# Designing a minibinder against a mycobacterial chorismate mutase domain

The target was a chorismate mutase domain-containing protein from an unclassified Mycobacterium.

Target sequence: MGSCRQRLDQLDTAMIAVIAQRMRLCAEIAELKRKENIPMMQPHRLDHVRAKSIKEGRKLGLDKAFVERLIDVITQESCRLEDVIIGDDGTRS

Starting binder sequence: MSIENRLLARLTSEAIDKVKEERRRKRRAPRRERREIEEYEESLETILEAVENEDDSVDDLMSDFFQSAAKTENITLLTIAGALYLNYLTVLLL

Here is the predicted structure of the unmutated complex.
């Protein structure tokens, strides 16, 4: 039935929109880190977030390895964006 | 208040505003659907209070909210909860 396809399309759209909002927050946080001299990426916080994501995903019936790959991809992009923002602090002319 | 809690308070307040908008859009919906939206709003208000008080319970409240919210068939509520939880994880990386 077309309603199942429509629901999946809605979910896919929502997922992309949420990820986009997350990346905008990452940019805002990176700017705060630059202004406040907070270190870029903290390993123990990454471990905590990764563990929390696995725990939450498993409660929802998601495969552990899938959640690991998903959160790793998202955090890698967050780190890339953070590098771009902090690296643009004017150290180049 | 810490930078983390200031960000969380803003993010949670924005989520509450969006849930209030959904409540207005669904004011003629069946009672079960309207009650679900009201429960979302109440849960978010509890989280906001805990964040503003710098209460130790924020993480547990956020987890409980996310687990309950993930089961909704209301795409708007699901999007609000997903955005808030992923943003919460982003604040934890701060």
């Amino acid at each position: 039935m077309g309603s199942c396809r429509q629901r999946l399309d809605q979910l896919d759209t929502a997922m992309i929109a949420v990820i986009a909002q997350r990346m905008r927050l990452c940019a805002e946080i990176a700017e705060l880190k630059r202004k406040e001299n907070i270190p870029m990426m903290q390993p123990h916080r990454l471990d905590h977030v990764r563990a929390k994501s696995i725990k939450e995903g498993r409660k929802l019936g998601l495969d552990k390895a899938f959640v690991e790959r998903l959160i790793d991809v998202i955090t890698q992009e967050s780190c890339r964006l953070e590098d771009v923002i902090i690296g643009d602090d004017g150290t180049r002319s | 208040m810490s930078i983390e809690n200031r960000l969380l308070a803003r993010l949670t307040s924005e989520a509450i505003d969006k849930v209030k908008e959904e409540r207005r859009r669904k004011r003629r919906a069946p009672r079960r659907e309207r009650r679900e939206i009201e429960e979302y709003e109440e849960s978010l208000e509890t989280i906001l209070e805990a964040v503003e008080n710098e209460d130790d319970s924020v993480d547990d409240l956020m987890s409980d909210f996310f687990q309950s919210a993930a089961k909704t068939e209301n795409i708007t509520l699901l999007t609000i909860a997903g955005a808030l939880y992923l943003n919460y994880l982003t604040v934890l990386l701060l």

All structures and effects on binding described here were computational predictions rather than measurements.

## Helix 4 and the surrounding polar contacts

The candidate bearing L93Q was predicted to stick to the target about as well as the starting design, which remained the incumbent. Near the end of binder helix 4, L93 had rested against target R45, L46 and V49. Glutamine kept L46 and V49, gave up R45, reached M41 and formed a hydrogen bond to target R22. The new polar contact may have offset the loss of a fully hydrophobic side chain.

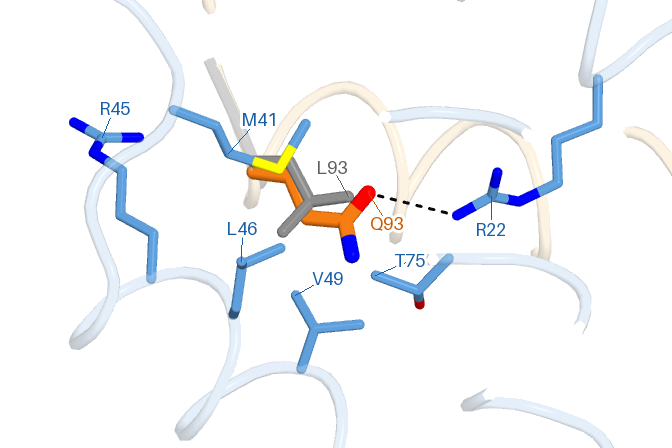
L93Q near target R22, M41, R45, L46 and V49, with the old side chain gray, the new one orange and target residues blue. In every panel, a dashed line is a polar contact in that particular model; the text follows the consensus of the predictions, so the two can differ.

E4D/S63K rendered the modelled binder far less sticky, and the incumbent stayed. Binder E4, in helix 1, had formed a salt bridge with target R45, while binder S63, in helix 3, had hydrogen-bonded to target E56. The candidate could not be placed reliably on the target, so its contacts were unknown. Aspartate shortens the reach of the charge, and lysine adds bulk and positive charge near target K52 and K59. Either could have mattered.

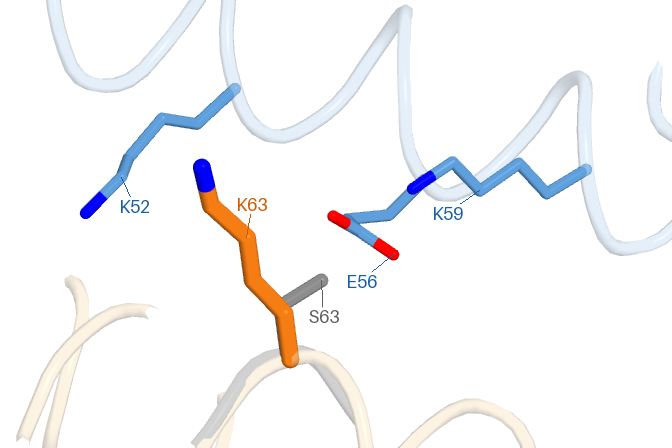
S63K with target K52, E56 and K59.

For L89V/L92M, the computed verdict was strongly destabilizing for binding, and the pair was dropped. In binder helix 4, L89 had touched target V49 and K52, but the shorter valine reached only V49. Binder L92 had lain against target K52 and made a backbone hydrogen bond to target R45, whereas methionine met H48 and V49 instead. The salt bridge from binder D59 to target K52 also vanished, as did binder L93's contact with target R45. Together, the leucines probably helped seat the long side chain of K52.

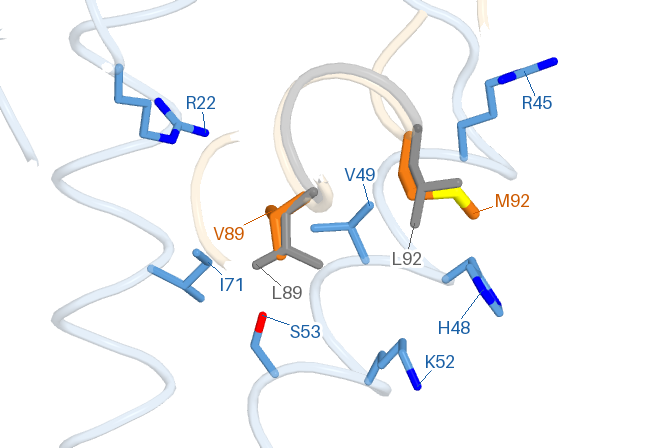
L89V/L92M with target residues including R45, H48, V49 and K52.

After G82A/N87L, the binder was expected to bind more tightly, and this candidate became the incumbent. Both positions lay in binder helix 4. A82, like the glycine before it, only grazed target V18, and L87 touched target L25 just as the asparagine had. The partners were unchanged, but the chemistry differed: alanine favors a helix more than glycine does, and leucine suits a hydrophobic neighbor better than an amide does. Either effect, or both, could have supplied the gain.

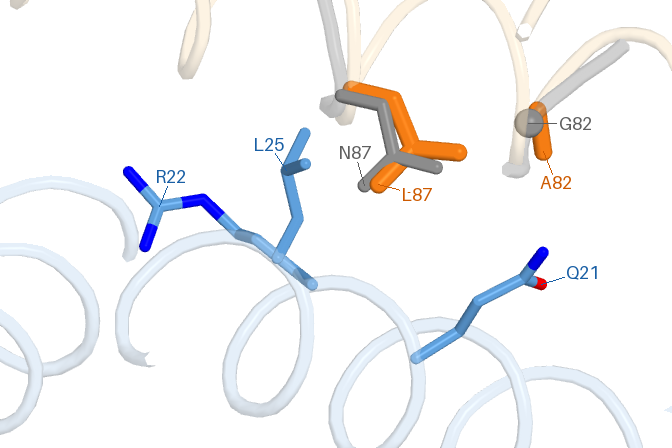
G82A/N87L with target Q21, R22 and L25.

When Y85F went into the new incumbent, predicted affinity fell, and tyrosine was retained. Both rings lay against target E56 from binder helix 4. Elsewhere, binder I75 gained target Q10 and binder Y88 gained target K52, while binder L93 lost a backbone hydrogen bond to target K33. The tyrosine hydroxyl may have suited the charged surroundings better than a bare ring, although no hydrogen bond from it was identified.

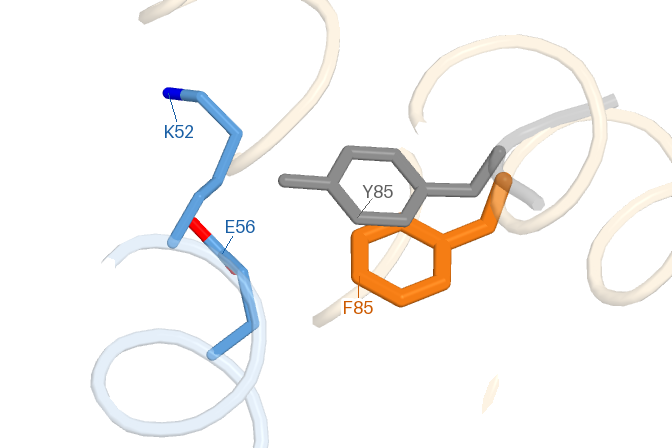
Y85F with target K52 and E56.

## The binder's tip and the margins of the interface

The binder bearing L94Y was predicted to stick far less well than the incumbent and was set aside. L94, the binder's terminal residue, had nestled against target I29 and K33. Tyrosine kept both, added L32 and I38, and hydrogen-bonded to target E36. At the other end of helix 4, binder I75 exchanged target L11 for Q10. Accommodating the larger ring may have shifted the helix, but the contacts did not clearly explain the loss. Touching more of the target did not guarantee a better design.

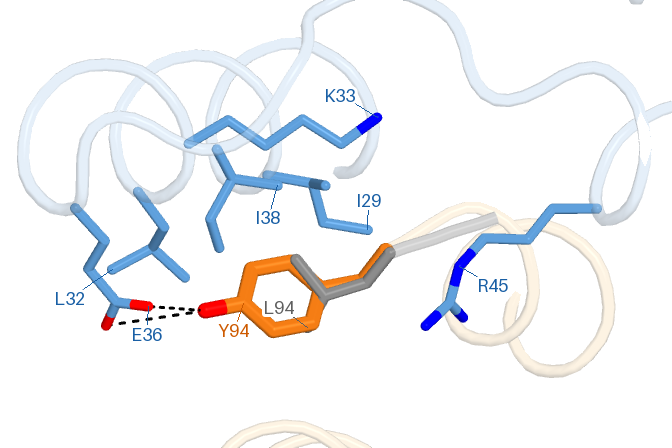
L94Y with target I29, L32, K33, E36, I38 and R45.

D17E/L78I made the binder less sticky in the prediction and was not kept. Binder position 17, in helix 1, had no lasting target contact with either acid. In helix 4, leucine and isoleucine at position 78 both merely brushed target L11, and binder I75 picked up target Q10. These small differences left the decline unexplained.

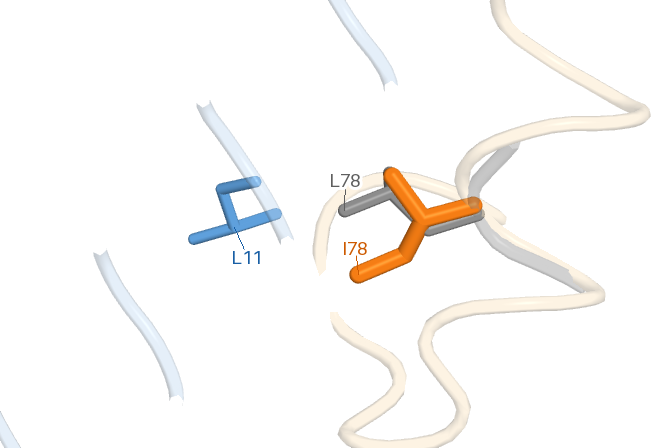
L78I with target L11.

T76A/Y85F was computed to destabilize binding, leaving the incumbent in place. Binder position 76, in helix 4, did not engage the target as threonine or alanine, and F85 still lay against target E56. As with Y85F alone, binder I75 gained target Q10 and binder Y88 gained target K52, though here I75 also lost target L11. Y85F could have accounted for the decline, so little could be concluded about T76A.

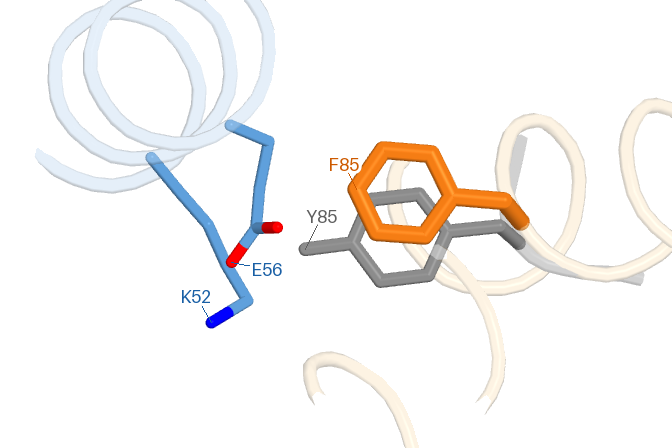
Y85F with target K52 and E56.

After Y40M, the binder likely bound more tightly, according to the prediction, and the substitution joined G82A/N87L in the incumbent. Position 40 sat in binder helix 2, where neither residue held a contact with the target. The only contact gained was between binder I75 and target Q10, which had also appeared in weaker candidates and so was a poor explanation. Flexible methionine may have improved the binder's own packing, helping indirectly.

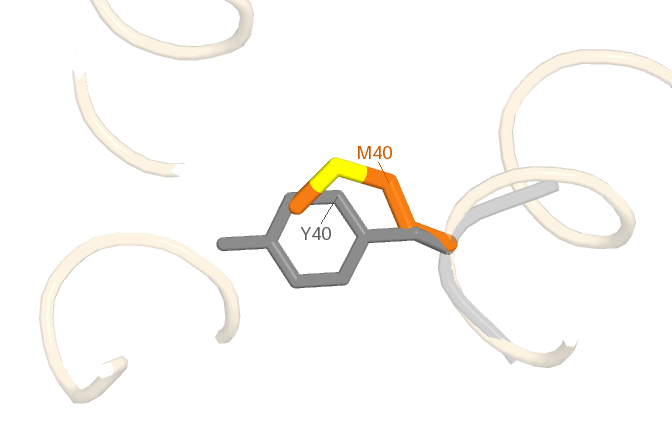
Y40M, with no target residue close enough to be drawn.

With V19A/L78I added, predicted affinity held about level, and the incumbent was unchanged. Binder position 19, in helix 1, stayed clear of the target before and after. Binder position 78 went from skimming target L11 to skimming R7, and binder I75 also reached R7. This edge of the interface seemed to tolerate some rearrangement, without rewarding it.

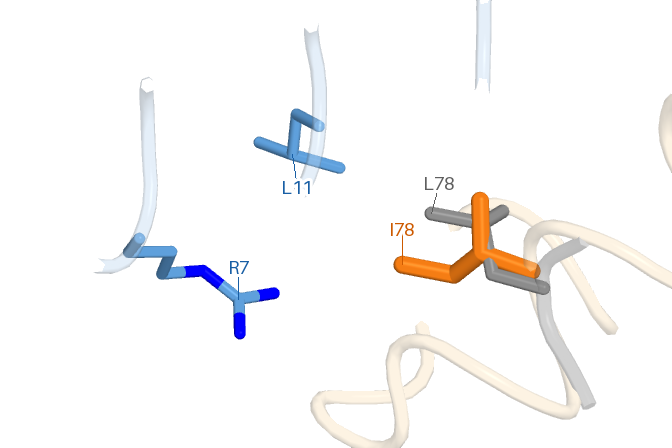
L78I with target R7 and L11.

## Around target K52, E56 and R45

The candidate bearing E39R/Y85F was expected to stick less well than the incumbent and was discarded. The charge reversal at binder position 39, in helix 2, neither made nor broke a target contact. Binder F85 touched target K52 as well as E56, placing a wholly nonpolar ring beside opposite charges. Any effect of E39R could not be separated from that of Y85F.

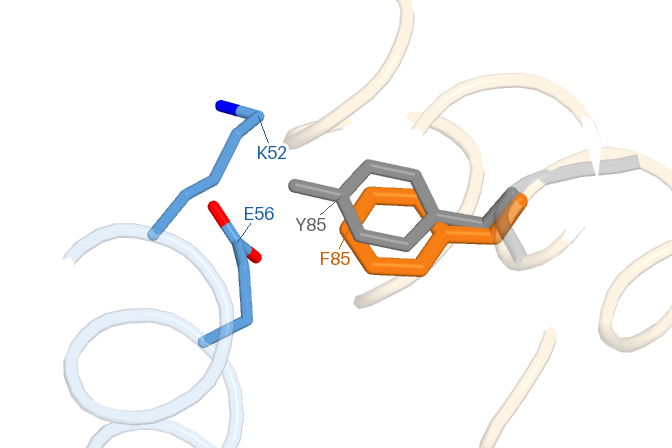
Y85F with target K52 and E56.

Y85F alone, now on the incumbent containing M40, rendered the modelled binder less sticky, so Y85 stayed. The phenylalanine again met target K52 and E56, and binder L87 gained target Q21. Every candidate carrying Y85F had fallen behind its incumbent, even as the surrounding contacts varied. That consistency pointed to the missing hydroxyl, perhaps because it made the ring more compatible with a charged, water-exposed patch.

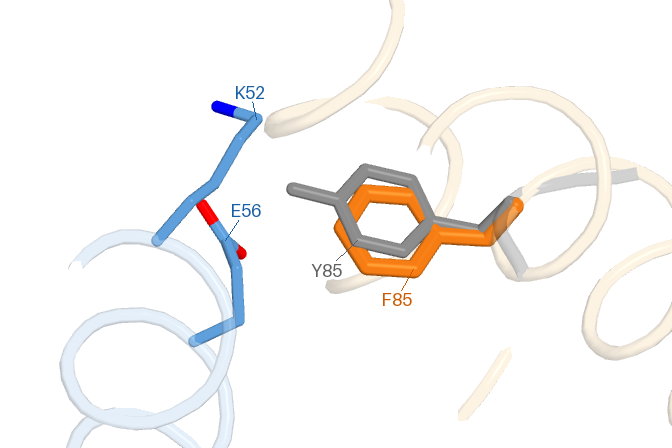
Y85F with target K52 and E56.

The computed verdict on E4M/D17E was roughly neutral for binding, and the incumbent stood. Methionine at binder position 4 gave up the salt bridge to target R45 and found no replacement. Binder position 17 remained out of contact, while binder L87 gained target Q21. The bridge therefore looked dispensable, as exposed salt bridges often are. This cast more suspicion on S63K in the earlier E4D/S63K candidate, without isolating it.

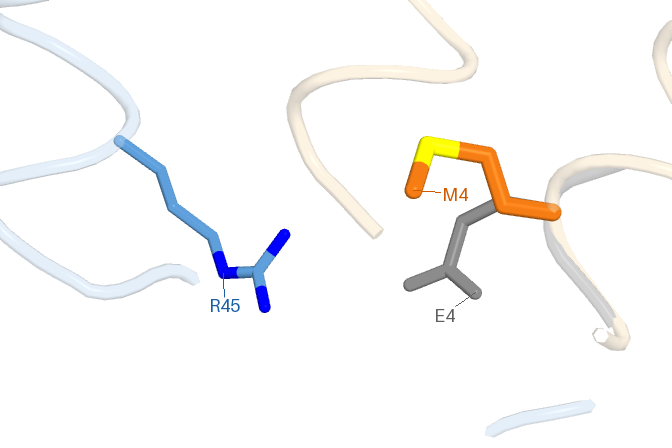
E4M with target R45.

## Contacts from helices 1 and 3

After I3F/Q67A, the binder was predicted to bind far more loosely, and neither substitution was kept. In binder helix 1, I3 had grazed target L32 and I38, whereas phenylalanine settled against L32. In helix 3, Q67 had hydrogen-bonded to both the side chain and backbone of target E56 while lying against K59 and L60. Alanine lost all of this. Binder D59 also lost its salt bridge to target K52, and binder L94 lost target K33, although binder Y88 gained K52. Removing the glutamine was the likelier cause, though it was not tested alone.

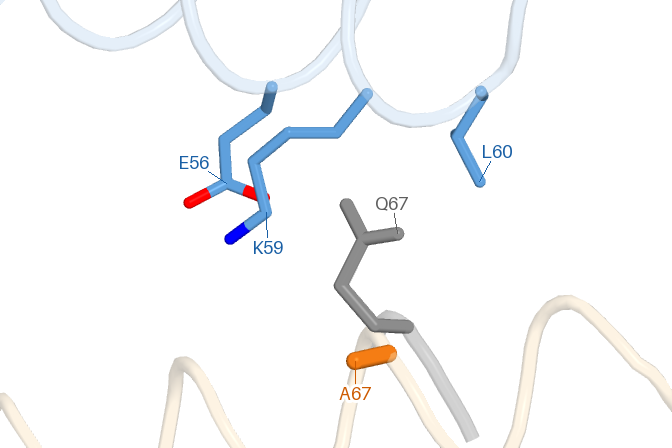
Q67A with target E56, K59 and L60.

When L7P/F66V went into the binder, computed affinity dropped sharply, and the incumbent remained. Binder L7 had touched target I29 from helix 1, a contact that proline lost. Binder F66, in helix 3, had spanned target E56 and L60, but valine reached only E56. Both substitutions removed hydrophobic contact, and proline, lacking a backbone amide hydrogen, may also have distorted its helix. Their shares of the loss were unknown.

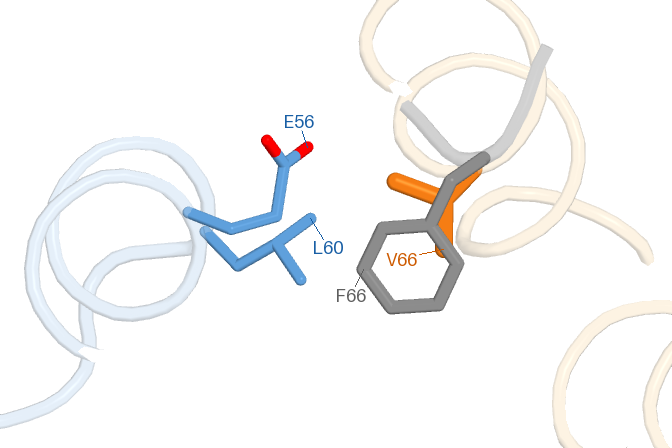
F66V with target E56 and L60.

The binder bearing R10Y/L92R was predicted to stick far less well than the incumbent and was rejected. Binder R10, in helix 1, had formed a salt bridge with target E28, while tyrosine made no lasting contact. In helix 4, R92 kept the backbone hydrogen bond to target R45 but lost leucine's contact with target K52. Binder L94 also let go of target K33. The broken bridge and a new positive charge near target R45 and K52 were both plausible causes.

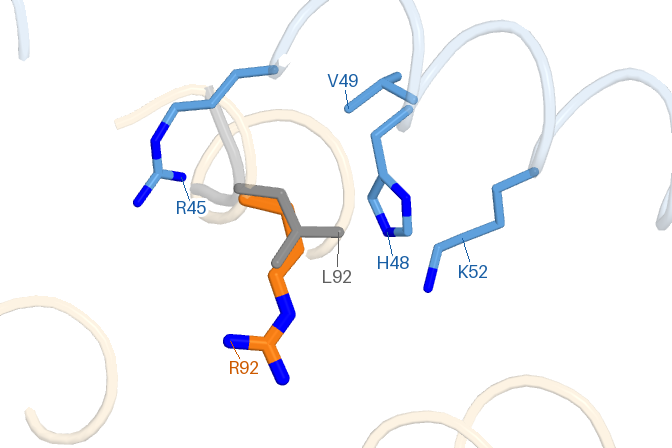
L92R with target R45, H48, V49 and K52.

## What the target wants from a binder

The best design carried Y40M/G82A/N87L. It was predicted to bind better than the start, with a confidently modelled interface.

Final binder sequence: MSIENRLLARLTSEAIDKVKEERRRKRRAPRRERREIEEMEESLETILEAVENEDDSVDDLMSDFFQSAAKTENITLLTIAAALYLLYLTVLLL

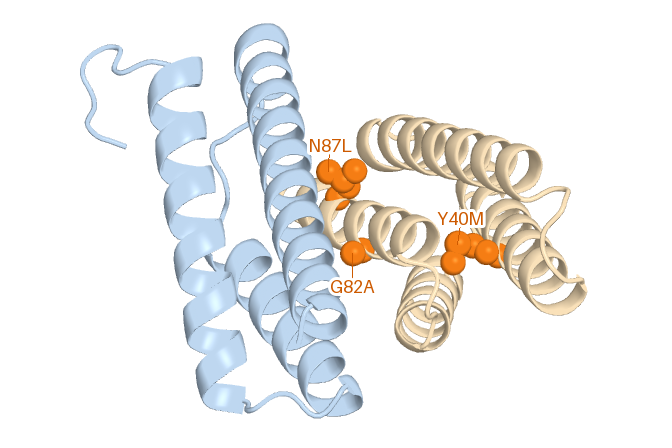
The whole final complex, with the target pale blue, the binder pale orange and side chains that differ from the start as orange spheres.

The predictions favored a largely hydrophobic face on binder helix 4. Binder I75, T79, A83, L86 and L87 followed the target from Q10 and L11 through A14 and V18 to L25, and binder T90 added a hydrogen bond to target R22. Leucines at binder positions 89, 92 and 93 covered the region around target R45, V49 and K52, though position 93 tolerated glutamine. A82 and L87 were favored as a pair, and M40 helped from outside the interface.

Around target E56, K59 and L60, the predictions favored polar groups combined with packing: a small hydrogen-bonding side chain at binder position 63, an aromatic at 66, glutamine at 67 and tyrosine at 85. They also supported keeping binder L7 against target I29, and the salt bridges from binder R10 to target E28 and binder D59 to target K52. Apart from Y85, that evidence came from paired substitutions or accompanying contact losses. The salt bridge from binder E4 appeared optional.

The clearest things to avoid, on these predictions, were phenylalanine at binder position 85 and tyrosine in place of the terminal leucine. With less certainty, they also argued against trimming the side chains at binder positions 66, 67 and 89, putting proline in helix 1, or bringing positive charge close to target R45, K52 and K59.